Substitutions in a minibinder against a Streptomyces NAD(P)-binding domain-containing protein

The target, an NAD(P)-binding domain-containing protein from Streptomyces: MERIGIIGVGEIGRAVVEGLSDGVEEPPEIHLSPRGARTAAELAGRYPNVRARAGNQDVVDGSDVVIVAVRPQDRAEALDALLVGLGRPGRPS

The starting minibinder: SKIIEVPDPFPELLKKIFGGGLKKIKPEEFKKLIKKNKKEILEEALKVKKELEKGGKVEKLVLIIEFDPEKDKYNPEFSLYLIIKN

In silico complex, binder last:
Amino acid sequence: MERIGIIGVGEIGRAVVEGLSDGVEEPPEIHLSPRGARTAAELAGRYPNVRARAGNQDVVDGSDVVIVAVRPQDRAEALDALLVGLGRPGRPS
Amino acid sequence: SKIIEVPDPFPELLKKIFGGGLKKIKPEEFKKLIKKNKKEILEEALKVKKELEKGGKVEKLVLIIEFDPEKDKYNPEFSLYLIIKN
């Protein structure tokens, strides 16, 4: 069973989650990053295979495949979230 | 951990599935294409992971999907990375 983490829960991330889950007999386990909390909570409430996680490290640690699904202007923030999830400090801010 | 970007042919497979790079894809169409092709996409990603286990055990796959559904003629860009624990 594949465990999938999603970093970037905007329009694109929602489409990924819905595409993997909606009407699917055996959907994968999905862990959502805390950024986009309203969308993450909505999807977690709609799909039993989906969990909204407290931090990016929880998302990455719980996943075999991590999907970063973003618009170009959001790339840098999402990659920082990924690096934090991998146990790296990310960029200084 | 080491992060290695995976070159073609995996990104080219995804471009073929999602319209060949020539048209705008709205989020609803992107969702439908994921639903239709999810098994093939995941199987190919895992196959790539298996084939490219050099320098250590591949711990995770990272797929980056990037596009702006509100811009003309943007196509999804795909990048695949391996996370290798040494």

All structures here are computer models, and the binding effects are predicted from them rather than measured.

Is the binder with p.Leu61Ala and p.Phe67Val a poorer binder than its parent, here the starting design? Yes, it is predicted to be poorer. Both positions lie on the binder's second strand and keep their backbone hydrogen bonds to the target, and Val67 still touches target Ile12. Smaller side chains may fill the interface less well, though the contacts show no clear cause. The parent stays.

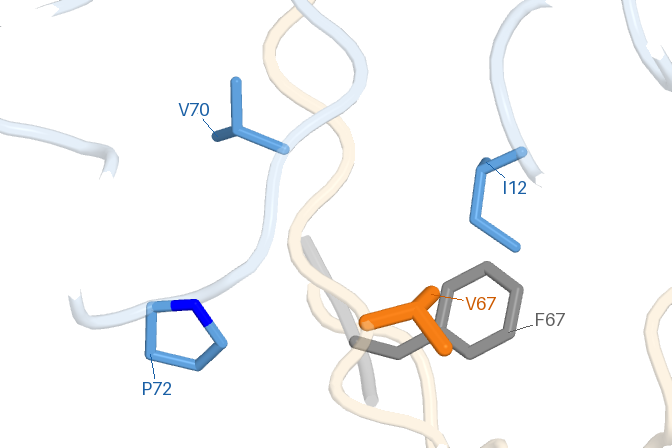
The p.Phe67Val site with target Ile12, Val70 and Pro72, showing the old side chain in gray, the new in orange and target residues in blue. Here and below, any dashes link polar atoms that lie close in one sampled model; the text goes by what most predictions agree on, which may be fewer bonds.

Would p.Ile65Gln with p.Glu66Thr leave binding unaffected? No, predicted binding drops sharply, and no reliable complex emerges. In the parent, strand residue Ile65 rests against target Ile67 and Ala69, while Glu66 forms a salt bridge with target Arg75. Glutamine brings polarity to a nonpolar patch and threonine removes the charge, so either could be responsible.

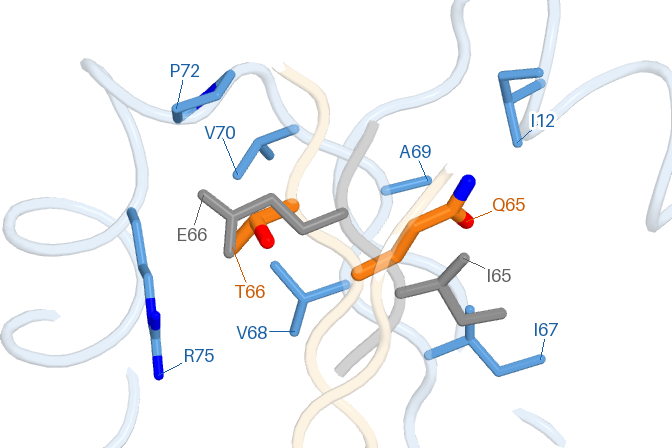
Substitutions p.Ile65Gln and p.Glu66Thr with target Ile67, Ala69 and Arg75.

Does p.Glu59Lys with p.Leu61Glu improve binding, or is it a liability? It is a major predicted liability, leaving the binder without a dependable placement. The parent's Glu59 only grazes target Asp64, but Leu61 pairs its backbone with target Asp64 and Val66. A negative charge there plausibly suits neither the aspartate nor the nonpolar target strand.

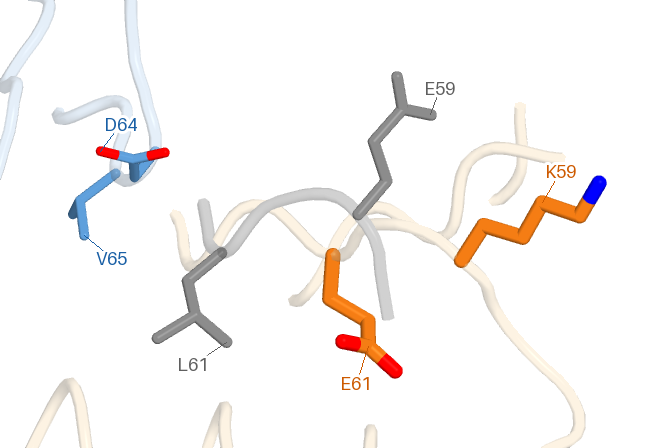
Substitutions p.Leu61Glu and p.Glu59Lys, laid onto the parent's pose, with target Asp64 and Val65.

How does binding shift, if at all, with p.Ser1Asn, p.Lys35Glu and p.Asp68Glu? In the prediction it hardly shifts, so the parent is kept. The binder's first residue remains marginal. On its second helix, Glu35 still touches target Gly19 but loses the lysine's hydrogen bond to target Asp22, which binder Lys31 now engages through a salt bridge. Binder residue 68 moves from target Arg71 to Pro72. These small changes may cancel out.

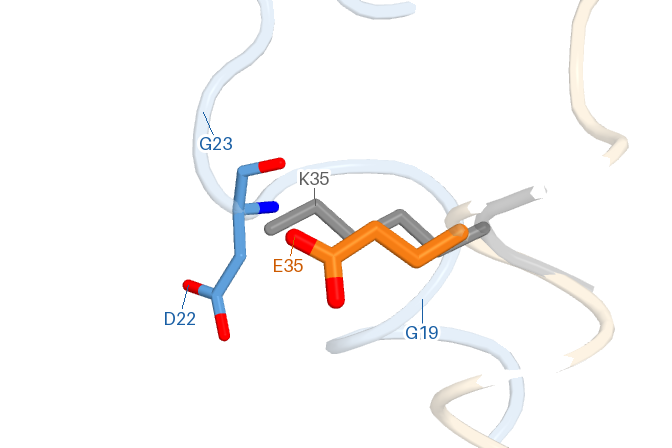
Substitution p.Lys35Glu with target Gly19, Asp22 and Gly23.

Is the variant with p.Glu66Arg, p.Phe67Ile and p.Ile83Val a poorer binder than the parent? Yes, it is predicted to be far poorer, with no trustworthy bound structure. Arginine puts a positive charge where glutamate paired with target Arg75, suggesting repulsion. The other two substitutions shrink side chains that touched target Ile12 and Leu86, and may add to the loss.

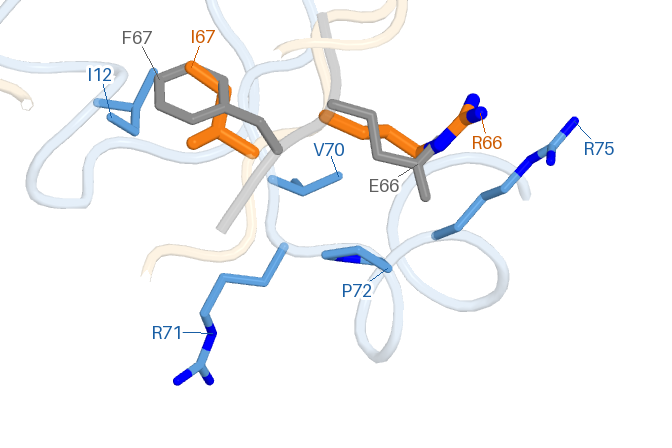
Substitutions p.Phe67Ile and p.Glu66Arg with target Ile12, Val70 and Arg75.

Would binding be unaffected by p.Lys60Ala, p.Val62Ser and p.Phe67Tyr? No, modelled binding falls steeply, and the binder's position becomes uncertain. Alanine cannot make Lys60's hydrogen bonds to the backbone of target Val60 and Ser63, and serine is a polar substitute for the valine against target Leu82. Tyrosine preserves the ring that met target Ile12, so the first two are likelier causes.

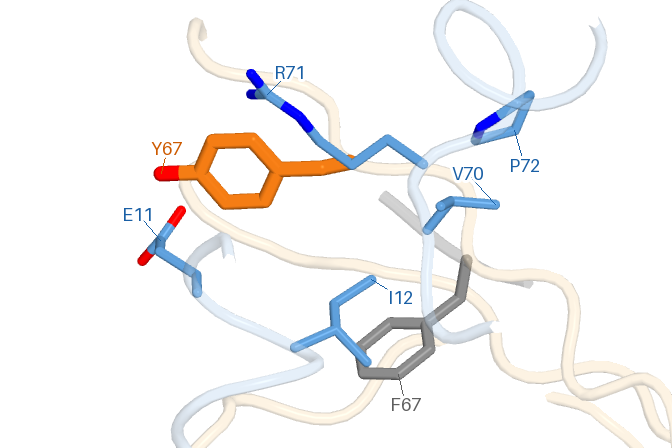
Substitution p.Phe67Tyr, laid onto the parent's pose, with target Glu11, Ile12 and Val70.

Do p.Leu46Met, p.Val62Asn and p.Asp68Glu help binding, or are they a liability? Together they are a predicted liability. On the binder's helix, Met46 gives up the leucine's contact with target Glu2 and only brushes target Val65. Glu68 finds no lasting partner. Asn62 still meets target Leu82, but an amide probably suits that nonpolar neighbor less well than valine does.

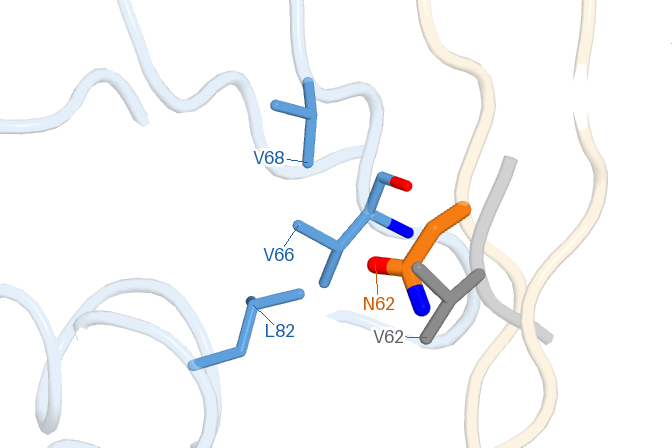
Substitution p.Val62Asn with target Val66, Val68 and Leu82.

Which way, if any, does binding move with p.Leu63Phe, p.Ile65Arg and p.Glu66Asp? The prediction moves far downward, with no credible complex. The parent's Leu63 and Ile65 pair through their backbones with target Val66, Val68 and Val70, and a bulky ring and a charge may disrupt that fit. Aspartate remains negative but has less reach toward target Arg75.

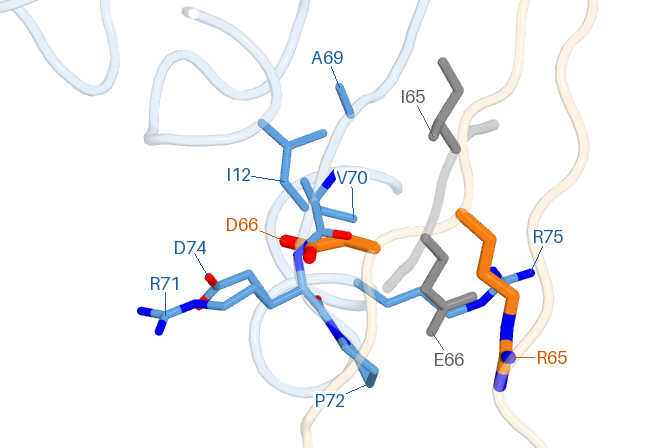
Substitutions p.Glu66Asp and p.Ile65Arg, laid onto the parent's pose, with target Ala69, Val70 and Arg75.

Do p.Leu46Glu and p.Glu66Pro make a poorer binder than the parent? Yes, a much poorer one is predicted, and the model cannot place it with confidence. Glutamate would bring like charge to target Glu2, which the leucine touched. Proline removes the salt bridge to target Arg75 and, lacking a backbone NH, tends to disrupt strands.

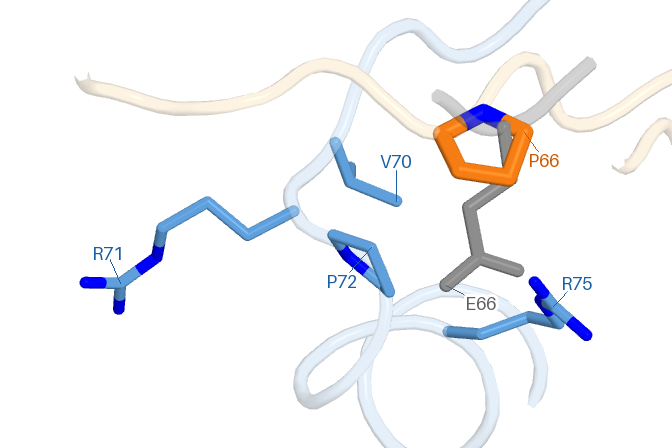
Substitution p.Glu66Pro with target Val70, Pro72 and Arg75.

Is it true that p.Leu46Val, p.Glu66Gln and p.Glu70Lys would leave binding unaffected? No, predicted binding drops heavily. Val46 loses touch with target Glu2, and Gln66 offers target Arg75 a hydrogen bond in place of a salt bridge. Lys70 ends the like-charge encounter with target Glu11 but gains no stable contact, and any relief seems too small to offset the losses.

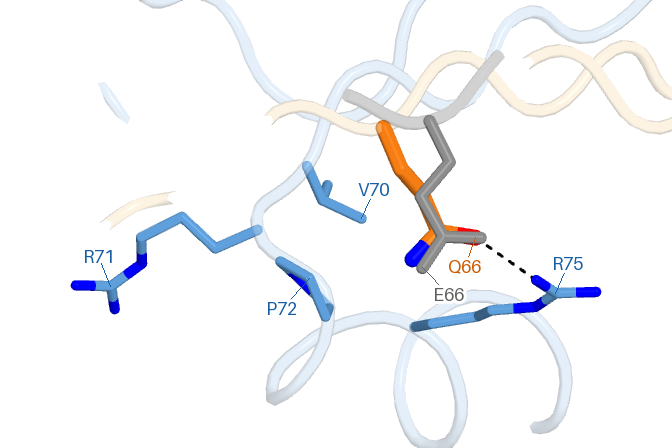
Substitution p.Glu66Gln with target Arg71, Pro72 and Arg75.

Does p.Ile64Met with p.Asp68Glu improve binding, or is it a liability? It improves predicted binding, and this variant becomes the parent. On the binder's strand, Met64 keeps the isoleucine's contact with target Val68 and also reaches Leu79 on a target helix. Glu68 trades target Arg71 for Pro72, and binder Glu5 gains a salt bridge with target Arg75. Since p.Asp68Glu brought no gain in earlier combinations, the flexible, nonpolar methionine is the likelier contributor, though it is not tested alone.

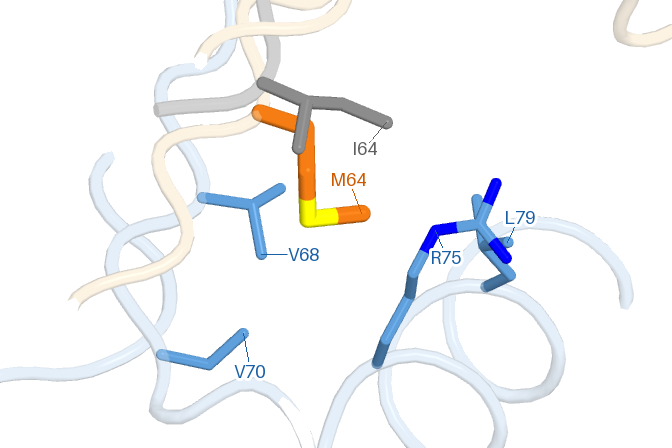
Substitution p.Ile64Met with target Val68, Arg75 and Leu79.

How does binding shift, if at all, with p.Val62Arg and p.Glu66Trp? It shifts far downward in the prediction, which yields no reliable arrangement. Arginine places a long, charged side chain where valine met target Leu82, and tryptophan cannot form the salt bridge with target Arg75. Both plausibly mismatch their surroundings.

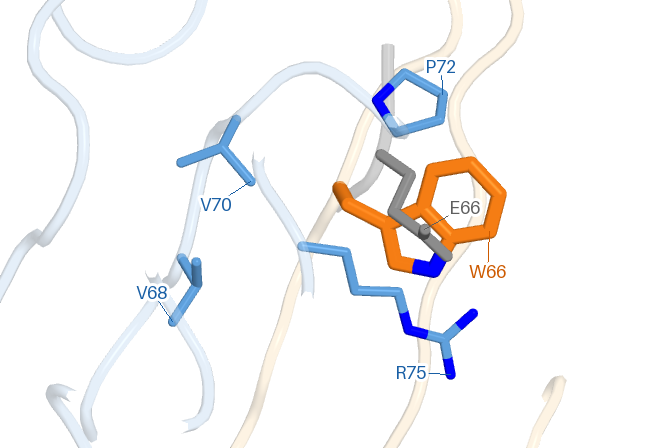
Substitution p.Glu66Trp with target Val70, Pro72 and Arg75.

Is the variant with p.Met64Trp and p.Ile65Val a poorer binder than the parent? Yes, it is predicted to be poorer. Trp64 keeps target Val68 and Leu79 and adds Val70, Arg75 and Ala78, but binder Glu5 loses its salt bridge with that arginine. Val65 retains its backbone bonds while losing contact with target Ile67. The large ring may crowd the site, or the shorter valine may leave a gap.

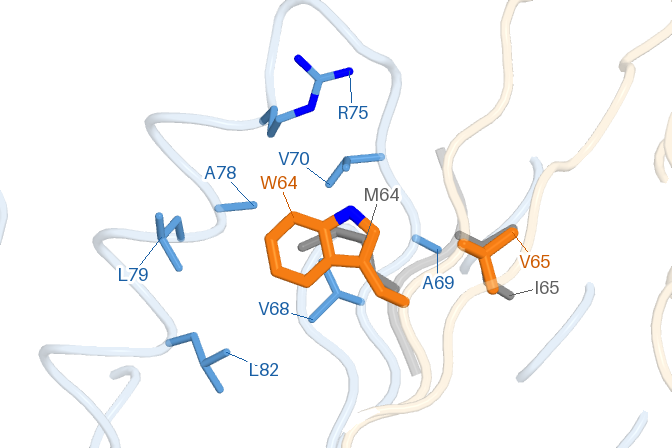
Substitutions p.Met64Trp and p.Ile65Val with target Val68, Arg75, Ala78 and Leu79.

Would p.Tyr74Ile and p.Tyr81Gly leave binding unaffected? No, predicted binding drops. Both lie on the binder's third strand. Ile74 still touches target Ile12 but lacks the hydroxyl that bonded to target Glu11. Gly81 loses both the hydrogen bond to target Arg75 and the contact with Leu79, and glycine may also loosen the binder's sheet.

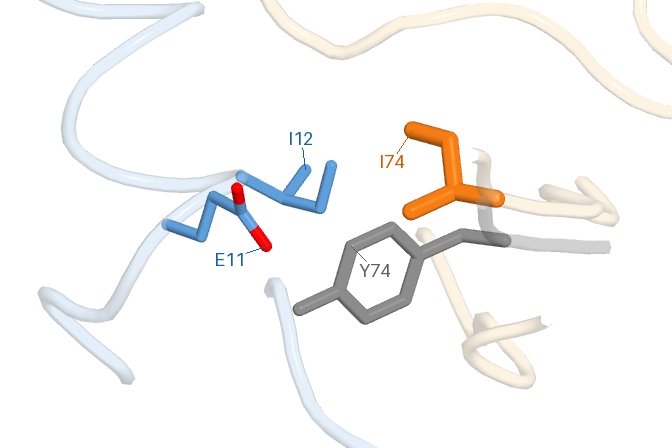
Substitution p.Tyr74Ile with target Glu11 and Ile12.

Do p.Lys38Ala, p.Leu61Ile and p.Phe67Tyr improve binding, or are they a liability? They improve predicted binding, and all are carried forward. On the binder's helix, Ala38 meets target Gly19 and Leu20 where lysine touched Val24, perhaps letting the helices sit closer, and binder Lys31 gains a salt bridge with target Glu11. Ile61 adds contact with target Val65, while Tyr67 keeps the phenylalanine's contacts. Tyrosine therefore seems tolerable despite its earlier appearance in a losing combination.

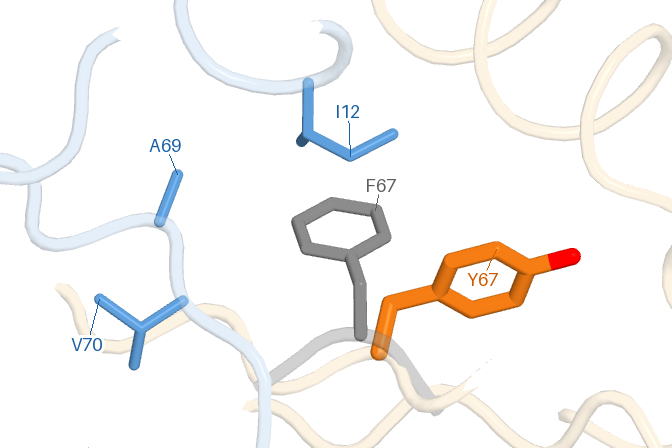
Substitution p.Phe67Tyr with target Ile12, Ala69 and Val70.

What happens to binding with p.Lys39Ile, p.Lys71Gly and p.Tyr74Leu? It shifts upward in the prediction, making this the new parent. Helix residue Ile39 lies against target Leu20 and Val24, a nonpolar patch the lysine hardly reached, and binder Tyr67 gains contact with target Ala69 and Val70. Loop position 71 and strand position 74 have no consistent target contact before or after, so any effect of theirs is probably indirect.

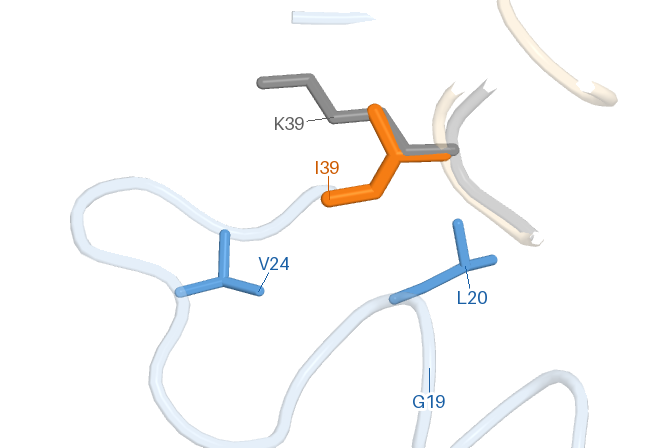
Substitution p.Lys39Ile with target Gly19, Leu20 and Val24.

Do the reversions p.Ile39Lys, p.Ile61Leu and p.Tyr67Phe give a poorer binder than the parent? No, the prediction is about equivalent, and the parent stays. Lys39 largely withdraws from target Leu20 and Val24, while Leu61 and Phe67 reproduce the parent's contacts. This suggests that the tyrosine hydroxyl is dispensable and that the previous two gains may owe more to their other substitutions.

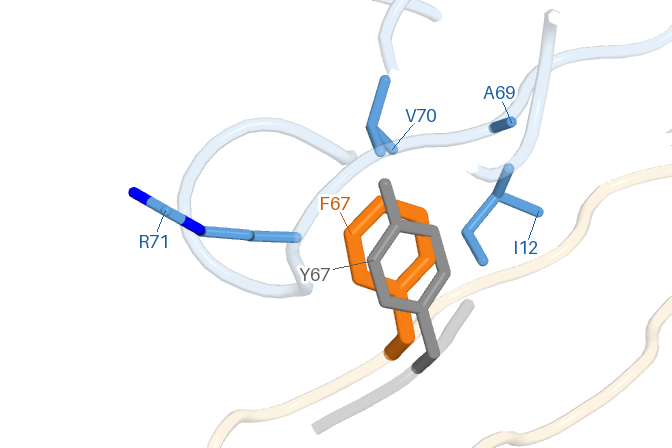
Substitution p.Tyr67Phe with target Ile12, Ala69, Val70 and Arg71.

Would binding be unaffected by p.Ile34Ser, p.Leu46Ile and p.Met64Asn? No, it is predicted to drop. On the binder's helix, Ser34 loses target Ala15 and Val16, and Ile46 keeps target Glu2 but loses Val65. Asn64 only skims target Val68 and no longer reaches Leu79, while binder Tyr67 loses its backbone bond to target Val70. Reduced nonpolar packing on both helix and strand is a plausible cause.

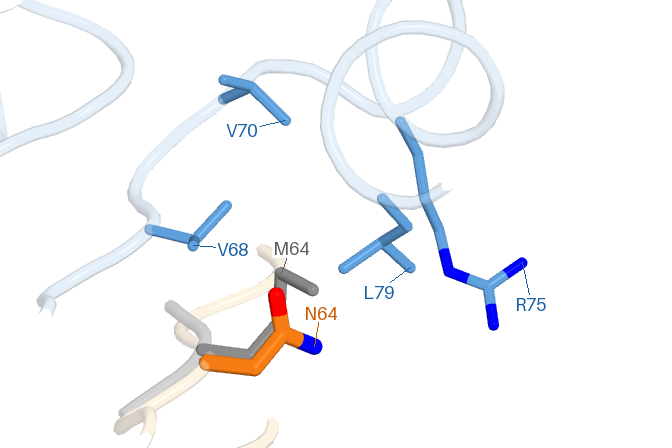
Substitution p.Met64Asn with target Val68, Val70 and Leu79.

Do p.Ala38Arg, p.Ile39Val and p.Tyr67Ser improve binding, or are they a liability? They are a severe predicted liability. Arg38 leaves target Gly19 and Leu20 for Val24, Val39 loses its hold on the target, and binder Lys31 loses its salt bridge with target Glu11. Ser67 retains target Ile12 and its backbone bond but loses the ring's packing against target Ala69, Val70 and Arg71. The smaller side chain and the altered helix fit may both contribute.

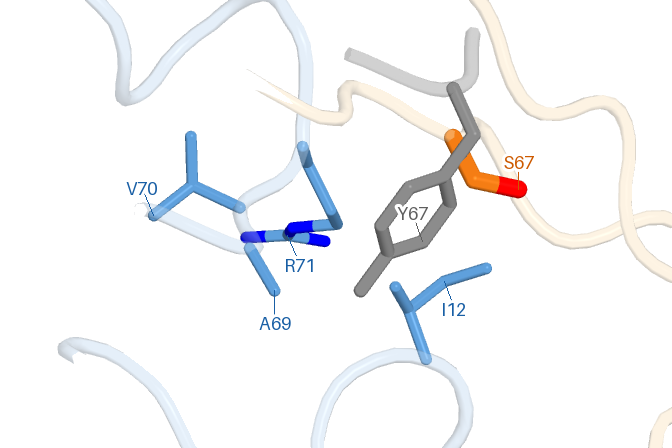
Substitution p.Tyr67Ser with target Ile12, Ala69, Val70 and Arg71.

The best design overall is predicted to bind far better than the start, with a confidently modelled interface. It carries p.Lys38Ala, p.Lys39Ile, p.Leu61Ile, p.Ile64Met, p.Phe67Tyr, p.Asp68Glu, p.Lys71Gly and p.Tyr74Leu.

Its sequence: SKIIEVPDPFPELLKKIFGGGLKKIKPEEFKKLIKKNAIEILEEALKVKKELEKGGKVEKIVLMIEYEPEGDKLNPEFSLYLIIKN

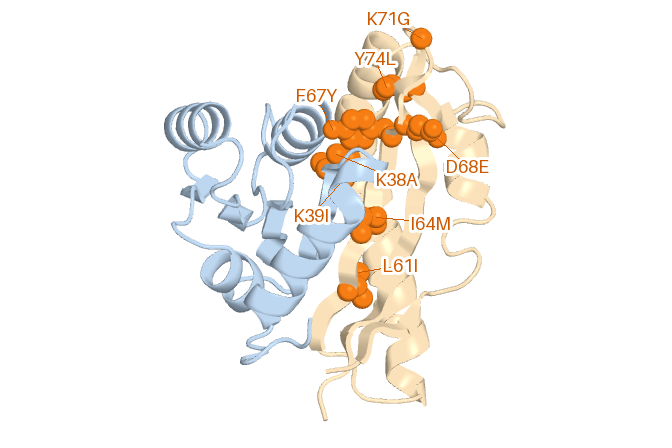
The final complex, with the target pale blue, the binder pale orange and side chains that differ from the start as orange spheres.

Every step combines substitutions, so preferences at single positions are inferences. The predictions favor a binder strand whose residues 61, 63, 65 and 67 pair their backbones with target Asp64, Val66, Val68 and Val70. Along it they favor leucine or isoleucine at 61, valine at 62 against target Leu82, leucine at 63, isoleucine at 65 and methionine at 64 reaching target Leu79. Binder position 67 suits phenylalanine or tyrosine beside target Ile12. Lys60 supplies hydrogen bonds to the target backbone, and Glu66 pairs with target Arg75; every variant replacing that glutamate fares far worse in the predictions.

On the binder's helix, the predictions favor Ile34 against target Ala15 and Val16, a small residue at 38 beside target Gly19 and Leu20, Leu46 near target Glu2 and Val65, and Lys31 opposite target Glu11. They disfavor polar or charged side chains at binder positions 61, 62, 64 and 65, loss of the ring at 67, and stripping Tyr81 down to glycine.